# Mutations in a minibinder against sirohydrochlorin nickelochelatase

The target is sirohydrochlorin nickelochelatase from Candidatus Methanomylicaceae, possibly one domain of it.

Target sequence: MNPKRTGVILVGHGSREPYNKEAVRYFAERLMGEYGFVGYAFMEMCDPSIPEALEAAAKSGVEELIVQPVFLTRGVHIDQDIPALLGIPKGSRIGKIVVSGREILVKYGAPLGKDERILGILKDRIAEAAGVEH

Starting minibinder sequence: GMSPEEKIEEMYRNIPQASYLLYKVAKKGEGLEEALAFLRKHLIIEALREAIGVFQRLLASASPPKSRAGFRLMIRILQQVLREKGQ

The predicted pose of the binder on its target:
Amino acid sequence: MNPKRTGVILVGHGSREPYNKEAVRYFAERLMGEYGFVGYAFMEMCDPSIPEALEAAAKSGVEELIVQPVFLTRGVHIDQDIPALLGIPKGSRIGKIVVSGREILVKYGAPLGKDERILGILKDRIAEAAGVEH
Amino acid sequence: GMSPEEKIEEMYRNIPQASYLLYKVAKKGEGLEEALAFLRKHLIIEALREAIGVFQRLLASASPPKSRAGFRLMIRILQQVLREKGQ
Repeated sequence: MNPKRTGVILVGHGSREPYNKEAVRYFAERLMGEYGFVGYAFMEMCDPSIPEALEAAAKSGVEELIVQPVFLTRGVHIDQDIPALLGIPKGSRIGKIVVSGREILVKYGAPLGKDERILGILKDRIAEAAGVEH
Repeated sequence: GMSPEEKIEEMYRNIPQASYLLYKVAKKGEGLEEALAFLRKHLIIEALREAIGVFQRLLASASPPKSRAGFRLMIRILQQVLREKGQ
């Protein structure tokens, strides 16, 4: 992998409230500088959509694009909807697509899943909640 | 004619561009004729059905009225083209 020729798009569900977008944006900003392109996209009708983020990535000139869902577990959106919007078949994790006349190798990341680091975050939040008084 | 693998690839090949055009129509009210032309020329029936399914699931999970209206419009456009190709 050549990071300077690689783009990353983080994909969130999105919502009417700004909180999901703010969280996804926070993560994207901390990845900037590590890759030739870093962006984000949402499934809801909020900006940017997945197709719009694909257009931005294509215009950046990257040759490879990693699309990483910011989702905890698998589901219909992860398994079917996002791959379709990327132009790759259900069950595939890689495909060549054409966006704005440019061929890009798309790789589709797994959801966060069962990860001990996430369990650690959960334990911290549980401890914080257990400490709530008054 | 197509192998199962080729049909699967054809089913997905043009969904990103179709979606881009449909989102533009839904968000900005722009490019309806361009979207229709692209759908008619480039999406096979199976791709139209797949895209409809995607947006129906997004509609089912959408909360804001504007988001729901946008997905309904995109679905209606896809369904119109699907009906045309079934004739």

All structures and all effects on binding described here come from computer modelling; none has been measured.

## 1. Y to L at position 23, E to W at position 50

The first mutant carries two mutations, compared with the starting design. Y23, in the binder's helix 1, lies against M45, S49 and P51 of the target. E50, in helix 3, only grazes target A84. Together the mutations are predicted to diminish binding greatly, and the starting design remains the best design so far. The modelled pose shifts: L23 now meets target E52 instead of its three former partners, while W50 rests on A84. Binder residues I8, Y12 and A26 also lose contacts with P89, A84 and M45 respectively. A likely reason is that leucine lacks the broad aromatic ring that covered the M45 to P51 patch, but the tryptophan may share the blame.

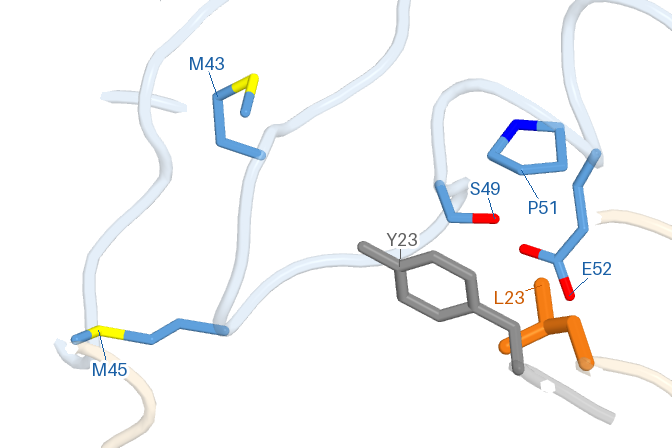
Close-up of Y to L at position 23, with the old side chain in gray, the new one in orange and target residues M43, M45, S49, P51 and E52 in blue. Here and below, any dashes link polar atoms that lie close in one sampled model; a bond that most other predictions lack is treated as absent in the text.

## 2. A to Q at position 26, A to D at position 62, G to N at position 70

Three mutations enter together. A26, in helix 1, sits on target M45. A62, in a loop, comes near target E44, and G70, in helix 4, comes near M45. This mutant ranks far lower than the best design so far, which is kept. The model gives no reliable placement for the triple mutant, so its new contacts cannot be read. One plausible contributor is D62, whose negative charge would lie near the negative charge of target E44. The three effects cannot be separated.

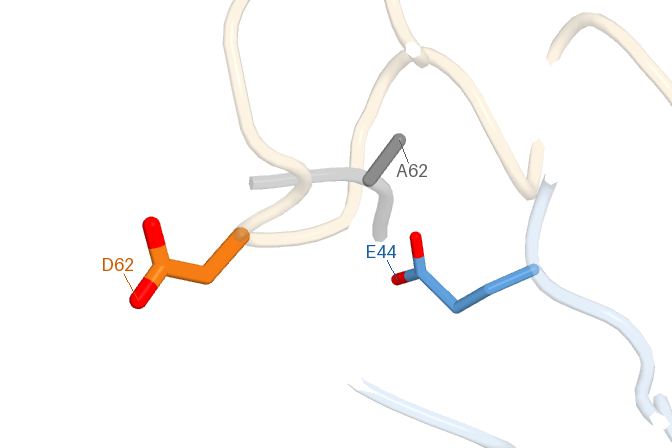
Close-up of A to D at position 62, with the variant laid onto the earlier design's pose and target residue E44 drawn.

## 3. E to A at position 9, P to A at position 16, L to F at position 58

All three residues are in helices of the binder. E9, in helix 1, has no lasting contact with the target. P16, in the same helix, touches target L86 and G87, and L58, in helix 3, touches M43. The triple mutant is predicted to boost binding, and it becomes the best design so far. F58 now reaches M43, H77, D81 and L85 of the target, A16 keeps L86 but gives up G87, and A9 makes only slight contact with P89. Elsewhere, binder E50 forms a salt bridge with target K90, and R13 gains contact with K96. The larger aromatic side chain at position 58 probably helps by covering more of the target, though the gain belongs to the three mutations jointly.

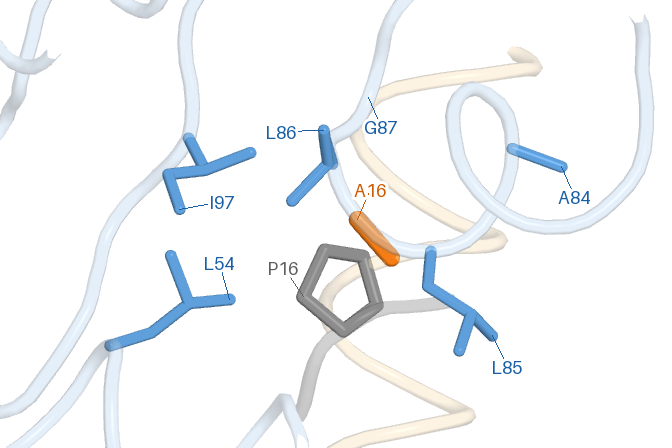
Close-up of P to A at position 16, with target residues L54, A84, L85, L86, G87 and I97 drawn.

## 4. P to E at position 4

This mutant has a single mutation near the start of helix 1. P4 has no lasting contact with the target. The change leaves predicted binding about where it was, and the best design so far is retained. E4 finds no lasting contact either. That fits the small effect: a new charge with no target partner has little to gain or lose at the interface.

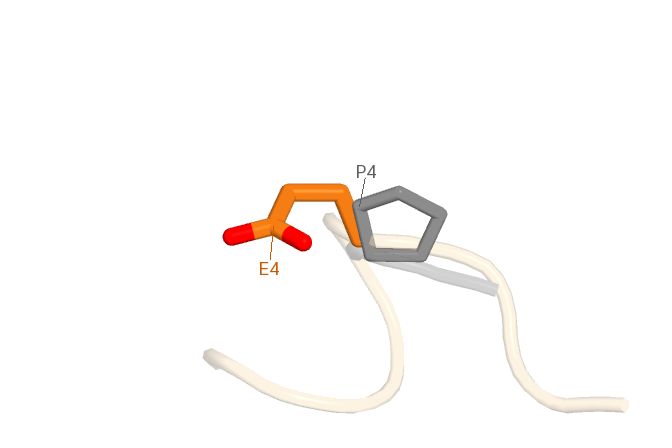
Close-up of P to E at position 4, where no target residue is close enough to be drawn.

## 5. I to R at position 15, K to R at position 28, S to E at position 63

Two of these positions are in helix 1: I15, which lightly touches target A84, and K28, which lightly touches target E52. The third, S63, is in a loop and rests against target R16. Combined, the mutations are predicted to diminish binding severely, so the mutant is set aside. Its modelled placement is too uncertain to show what the new side chains do. K to R preserves the positive charge, whereas I to R puts a charge beside a nonpolar alanine, which may be costly. At position 63 a negative charge near R16 might have been expected to help, but any such benefit does not rescue the combination.

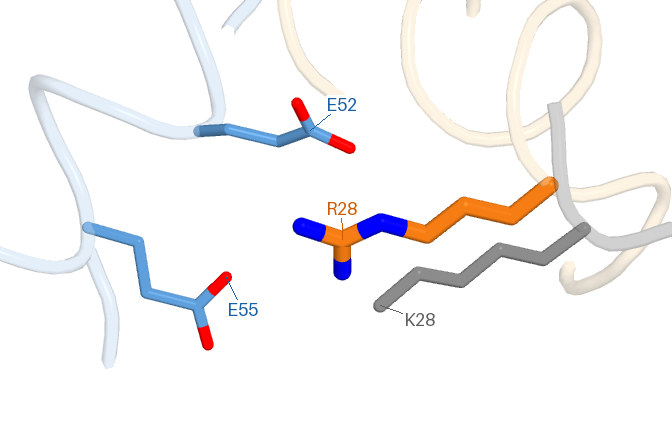
Close-up of K to R at position 28, with the variant laid onto the earlier design's pose and target residues E52 and E55 drawn.

## 6. S to W at position 63

Here the loop residue S63 is changed alone. In the best design so far it rests against target R16. The mutant ranks far lower and is not carried forward. W63 has only a faint contact with R16, and two contacts elsewhere disappear: binder A16 with target L86, and the hydrogen bond from binder S67 to target E44. The likely problem is size, as the bulky tryptophan seems to have no good place in a spot that a small serine fits.

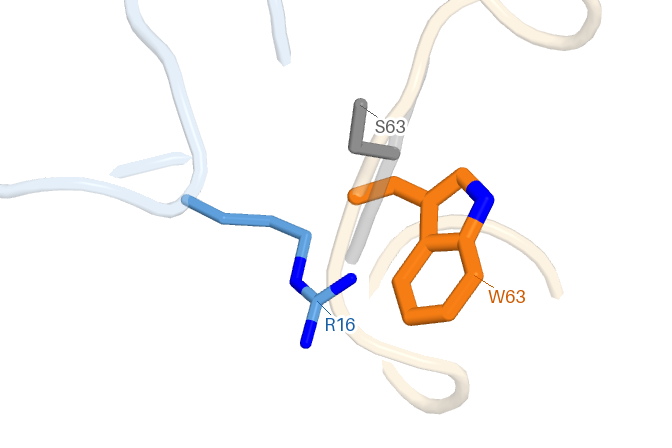
Close-up of S to W at position 63, with target residue R16 drawn.

## 7. Y to G at position 23

Position 23 in helix 1 is changed again, this time by itself. Y23 still covers target M45, S49 and P51. Losing its side chain is predicted to diminish binding greatly, and the tyrosine stays. G23 has no lasting contact with the target. Binder Y12, F71 and M74 pick up contacts with K90, E44 and M45, but R13 loses K96, A16 loses L86 and S67 loses its hydrogen bond to E44. The simplest inference is that glycine, with no side chain to offer, leaves the patch uncovered.

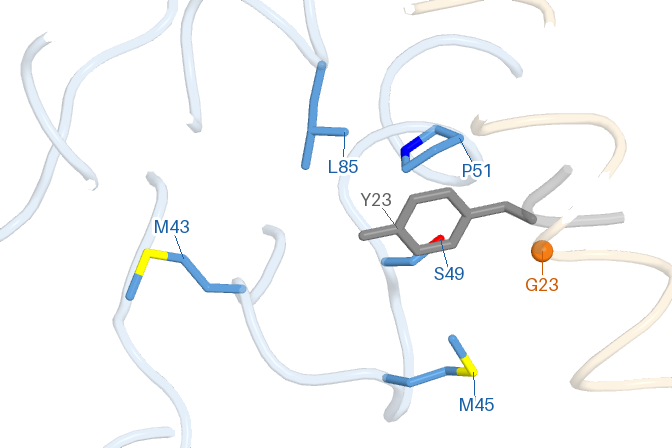
Close-up of Y to G at position 23, with target residues M43, M45, S49, P51 and L85 drawn.

## 8. S to P at position 19

S19 lies within helix 1 and lightly touches target P51 and L85. Replacing it with proline gives a mutant that ranks far below the best design so far, which is unchanged. No dependable pose emerges, so the contacts cannot explain the drop. Proline lacks the backbone hydrogen that helices use for their internal bonding, and a disturbed helix 1 is a reasonable suspicion.

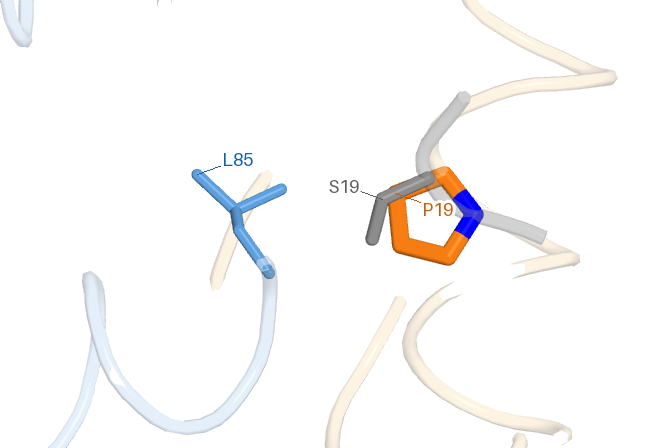
Close-up of S to P at position 19, with target residue L85 drawn.

## 9. Y to F at position 20

In helix 1, Y20 lies against target E55 and hydrogen bonds to it. The mutation to phenylalanine removes only the hydroxyl group. Predicted binding is essentially unchanged, and the best design so far keeps its tyrosine. F20 still touches E55 and adds contacts with P51 and V99 of the target. The extra nonpolar contact may offset the lost hydrogen bond.

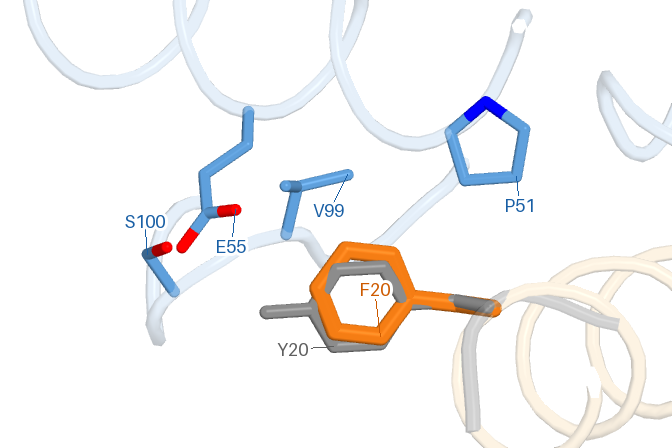
Close-up of Y to F at position 20, with target residues P51, E55, V99 and S100 drawn.

## 10. Y to K at position 12

Y12, also in helix 1, lies across target A84, G87, I88 and P89. With lysine in its place, the mutant ranks lower, and it is not adopted. K12 keeps G87 and P89 but loses A84 and I88. Around it, binder I8 loses P89, A16 loses L86, and E50 loses its salt bridge with target K90. A charged, flexible chain is probably a poorer match than an aromatic ring for this mostly nonpolar surface.

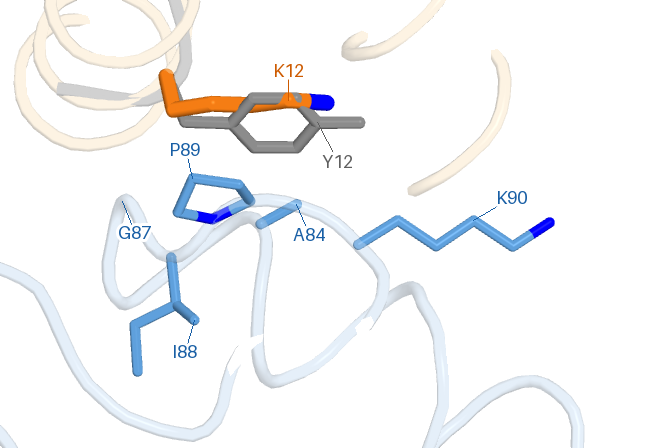
Close-up of Y to K at position 12, with target residues A84, G87, I88, P89 and K90 drawn.

## 11. Y to V at position 23, K to I at position 28

Both mutations are in helix 1. Y23 covers target M45, S49 and P51, while K28 lightly touches E52. The pair is predicted to diminish binding, and the best design so far stands. V23 retains only P51, and I28 has no lasting contact. Binder S67 also loses its hydrogen bonds to E44 and to the backbone of M45, although M74 gains contact with M45. Valine is probably too small to span the surface the tyrosine covered, but the loss of positive charge at position 28 could also matter.

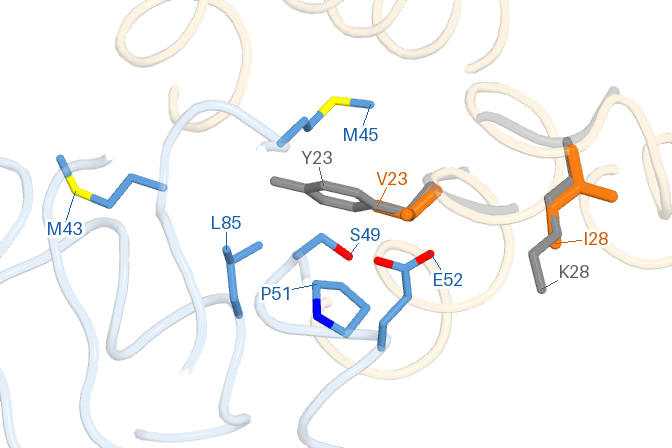
Close-up of Y to V at position 23 and K to I at position 28, with target residues M43, M45, S49, P51, E52 and L85 drawn.

## 12. Y to Q at position 23, A to L at position 26, R to E at position 57

Y23 and A26, in helix 1, both touch target M45, and Y23 also reaches S49 and P51. R57, in helix 3, lies on V76 and D81 and forms a salt bridge with D81. The triple mutant ranks far lower and is dropped. The model does not settle on a trustworthy pose. Reversing the charge at position 57 would set E57 against the negative D81, a likely source of repulsion, but the data do not divide the loss among the three.

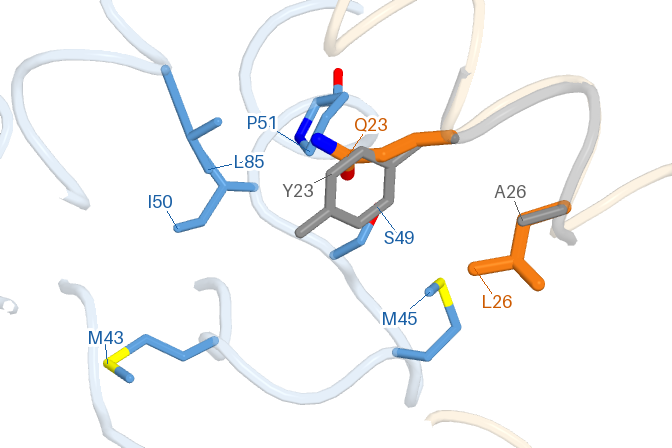
Close-up of Y to Q at position 23 and A to L at position 26, with the variant laid onto the earlier design's pose and target residues M43, M45, S49, I50, P51 and L85 drawn.

## 13. Y to F at position 12, V to N at position 54

Y12, in helix 1, covers target A84, G87, I88 and P89, and V54, in helix 3, touches D81. Changing both is predicted to diminish binding greatly, so neither mutation is kept. The pose is again unreliable, and the contacts do not explain the result. F12 would keep the aromatic ring and lose only a hydroxyl, while N54 swaps a nonpolar side chain for a polar one. Which of them does the harm remains open.

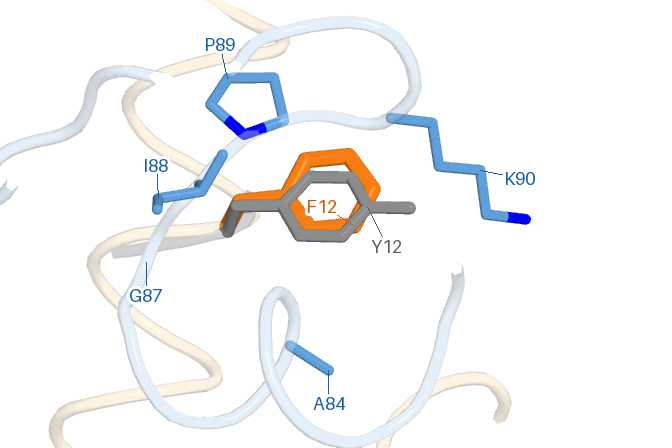
Close-up of Y to F at position 12, with target residues A84, G87, I88, P89 and K90 drawn.

## 14. R to K at position 57

R57, in helix 3, touches target V76 and D81 and pairs with D81 in a salt bridge. Lysine keeps the positive charge. Even so, the mutant ranks lower, and arginine is retained. K57 preserves the salt bridge and gains contact with H77, but loses V76. Charge alone therefore seems insufficient here; arginine's larger head group probably suits the site better.

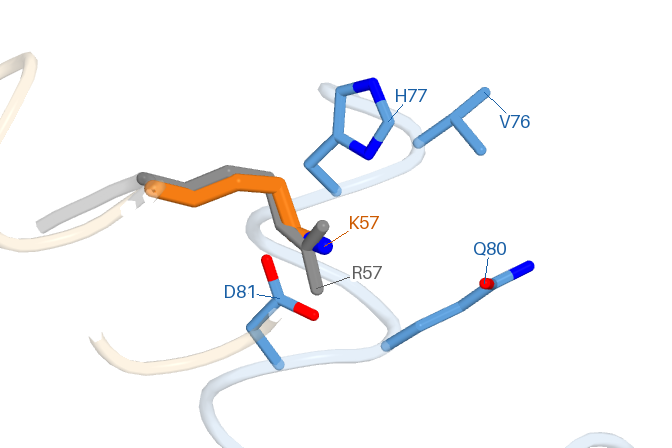
Close-up of R to K at position 57, with target residues V76, H77, Q80 and D81 drawn.

## 15. I to P at position 45

I45 belongs to helix 3 and has no lasting contact with the target. Its replacement by proline is predicted to boost binding, and this mutant becomes the best design so far. P45 does not touch the target either, and binder A16 even loses its contact with L86. The contacts do not explain the gain. An effect on the binder's own fold is possible, but nothing here demonstrates it.

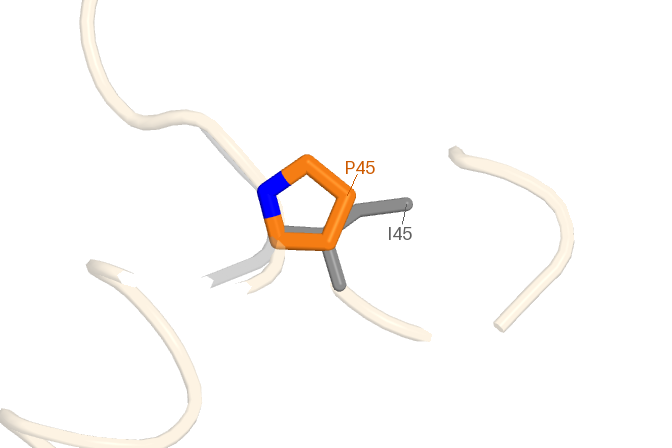
Close-up of I to P at position 45, where no target residue is close enough to be drawn.

## 16. I to V at position 8, A to L at position 26

Both positions are in helix 1, with I8 against target P89 and A26 against target M45. The double mutant ranks lower than the best design so far, which continues unchanged. V8 keeps P89, but L26 has no lasting contact, and neighboring K27 loses M45 and E52. Contacts gained by A16 with L86 and by Y20 with V99 do not compensate. The larger leucine may crowd a place that suits alanine, though the valine cannot be cleared of a part in the loss.

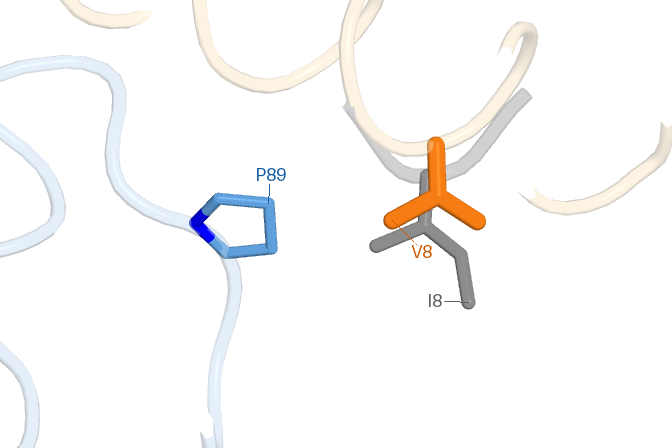
Close-up of I to V at position 8, with target residue P89 drawn.

## 17. Y to I at position 20, F to S at position 55

Y20, in helix 1, touches target E55, and F55, in helix 3, touches L85. Together the two mutations are predicted to boost binding, and the mutant replaces the best design so far. I20 keeps E55 and adds V99, whereas S55 has no lasting contact. Binder A16 regains L86 and K24 forms a salt bridge with target E55, while S67 loses its hydrogen bonds to E44 and to the backbone of M45. Nonpolar contact between I20 and V99 may contribute, but the pair was not tested separately.

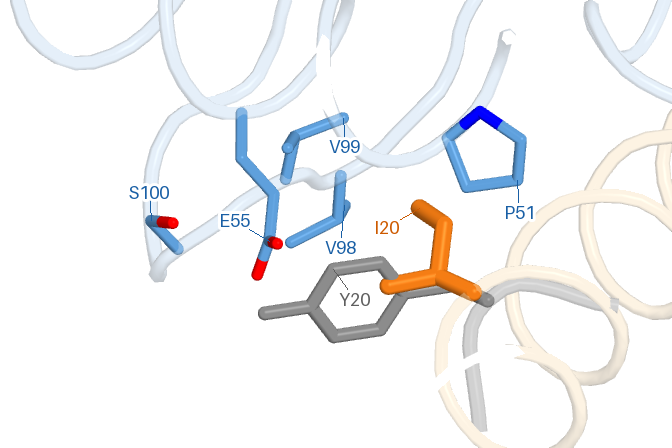
Close-up of Y to I at position 20, with target residues P51, E55, V98, V99 and S100 drawn.

## The overall best design

The mutant with I20 and S55 is the best overall and ranks far above the starting design. It also carries A9, A16, F58 and P45.

Final minibinder sequence: GMSPEEKIAEMYRNIAQASILLYKVAKKGEGLEEALAFLRKHLIPEALREAIGVSQRFLASASPPKSRAGFRLMIRILQQVLREKGQ

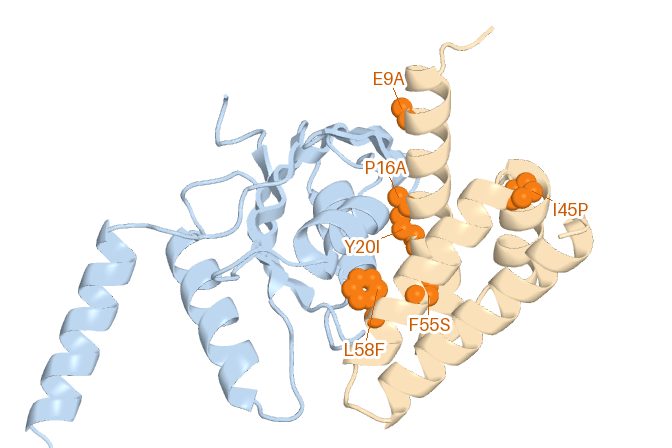
The whole final complex, with the target in pale blue, the binder in pale orange and the side chains that differ from the start as orange spheres.

## What this target wants from a binder

The predictions favor a helix 1 that presents aromatic and nonpolar side chains. Position 23 wants tyrosine against target M45, S49 and P51: glycine alone ranks far lower, and leucine, valine and glutamine all appear in weaker combinations. Position 12 also favors tyrosine, over A84, G87, I88 and P89; lysine is worse, while phenylalanine was tried only alongside another mutation. Position 20 is more tolerant, as phenylalanine changes little and isoleucine belongs to an improved pair.

Small residues appear to suit positions 16 and 26, though this rests on combined mutations. Loop position 63 should not carry tryptophan.

In helix 3, position 57 favors arginine, which pairs with target D81; lysine keeps that pairing and still ranks lower. Phenylalanine at position 58 is promising for its reach across M43, H77, D81 and L85, but it arrived with two other mutations. In the final model, K24 and K27 meet the acidic residues D47, E52 and E55, and E50 meets K90, so matching opposite charges looks sensible, if largely untested.

Proline calls for care: it is harmful at position 19 and helpful at position 45, where it touches nothing on the target. Contacts alone therefore do not account for every predicted gain.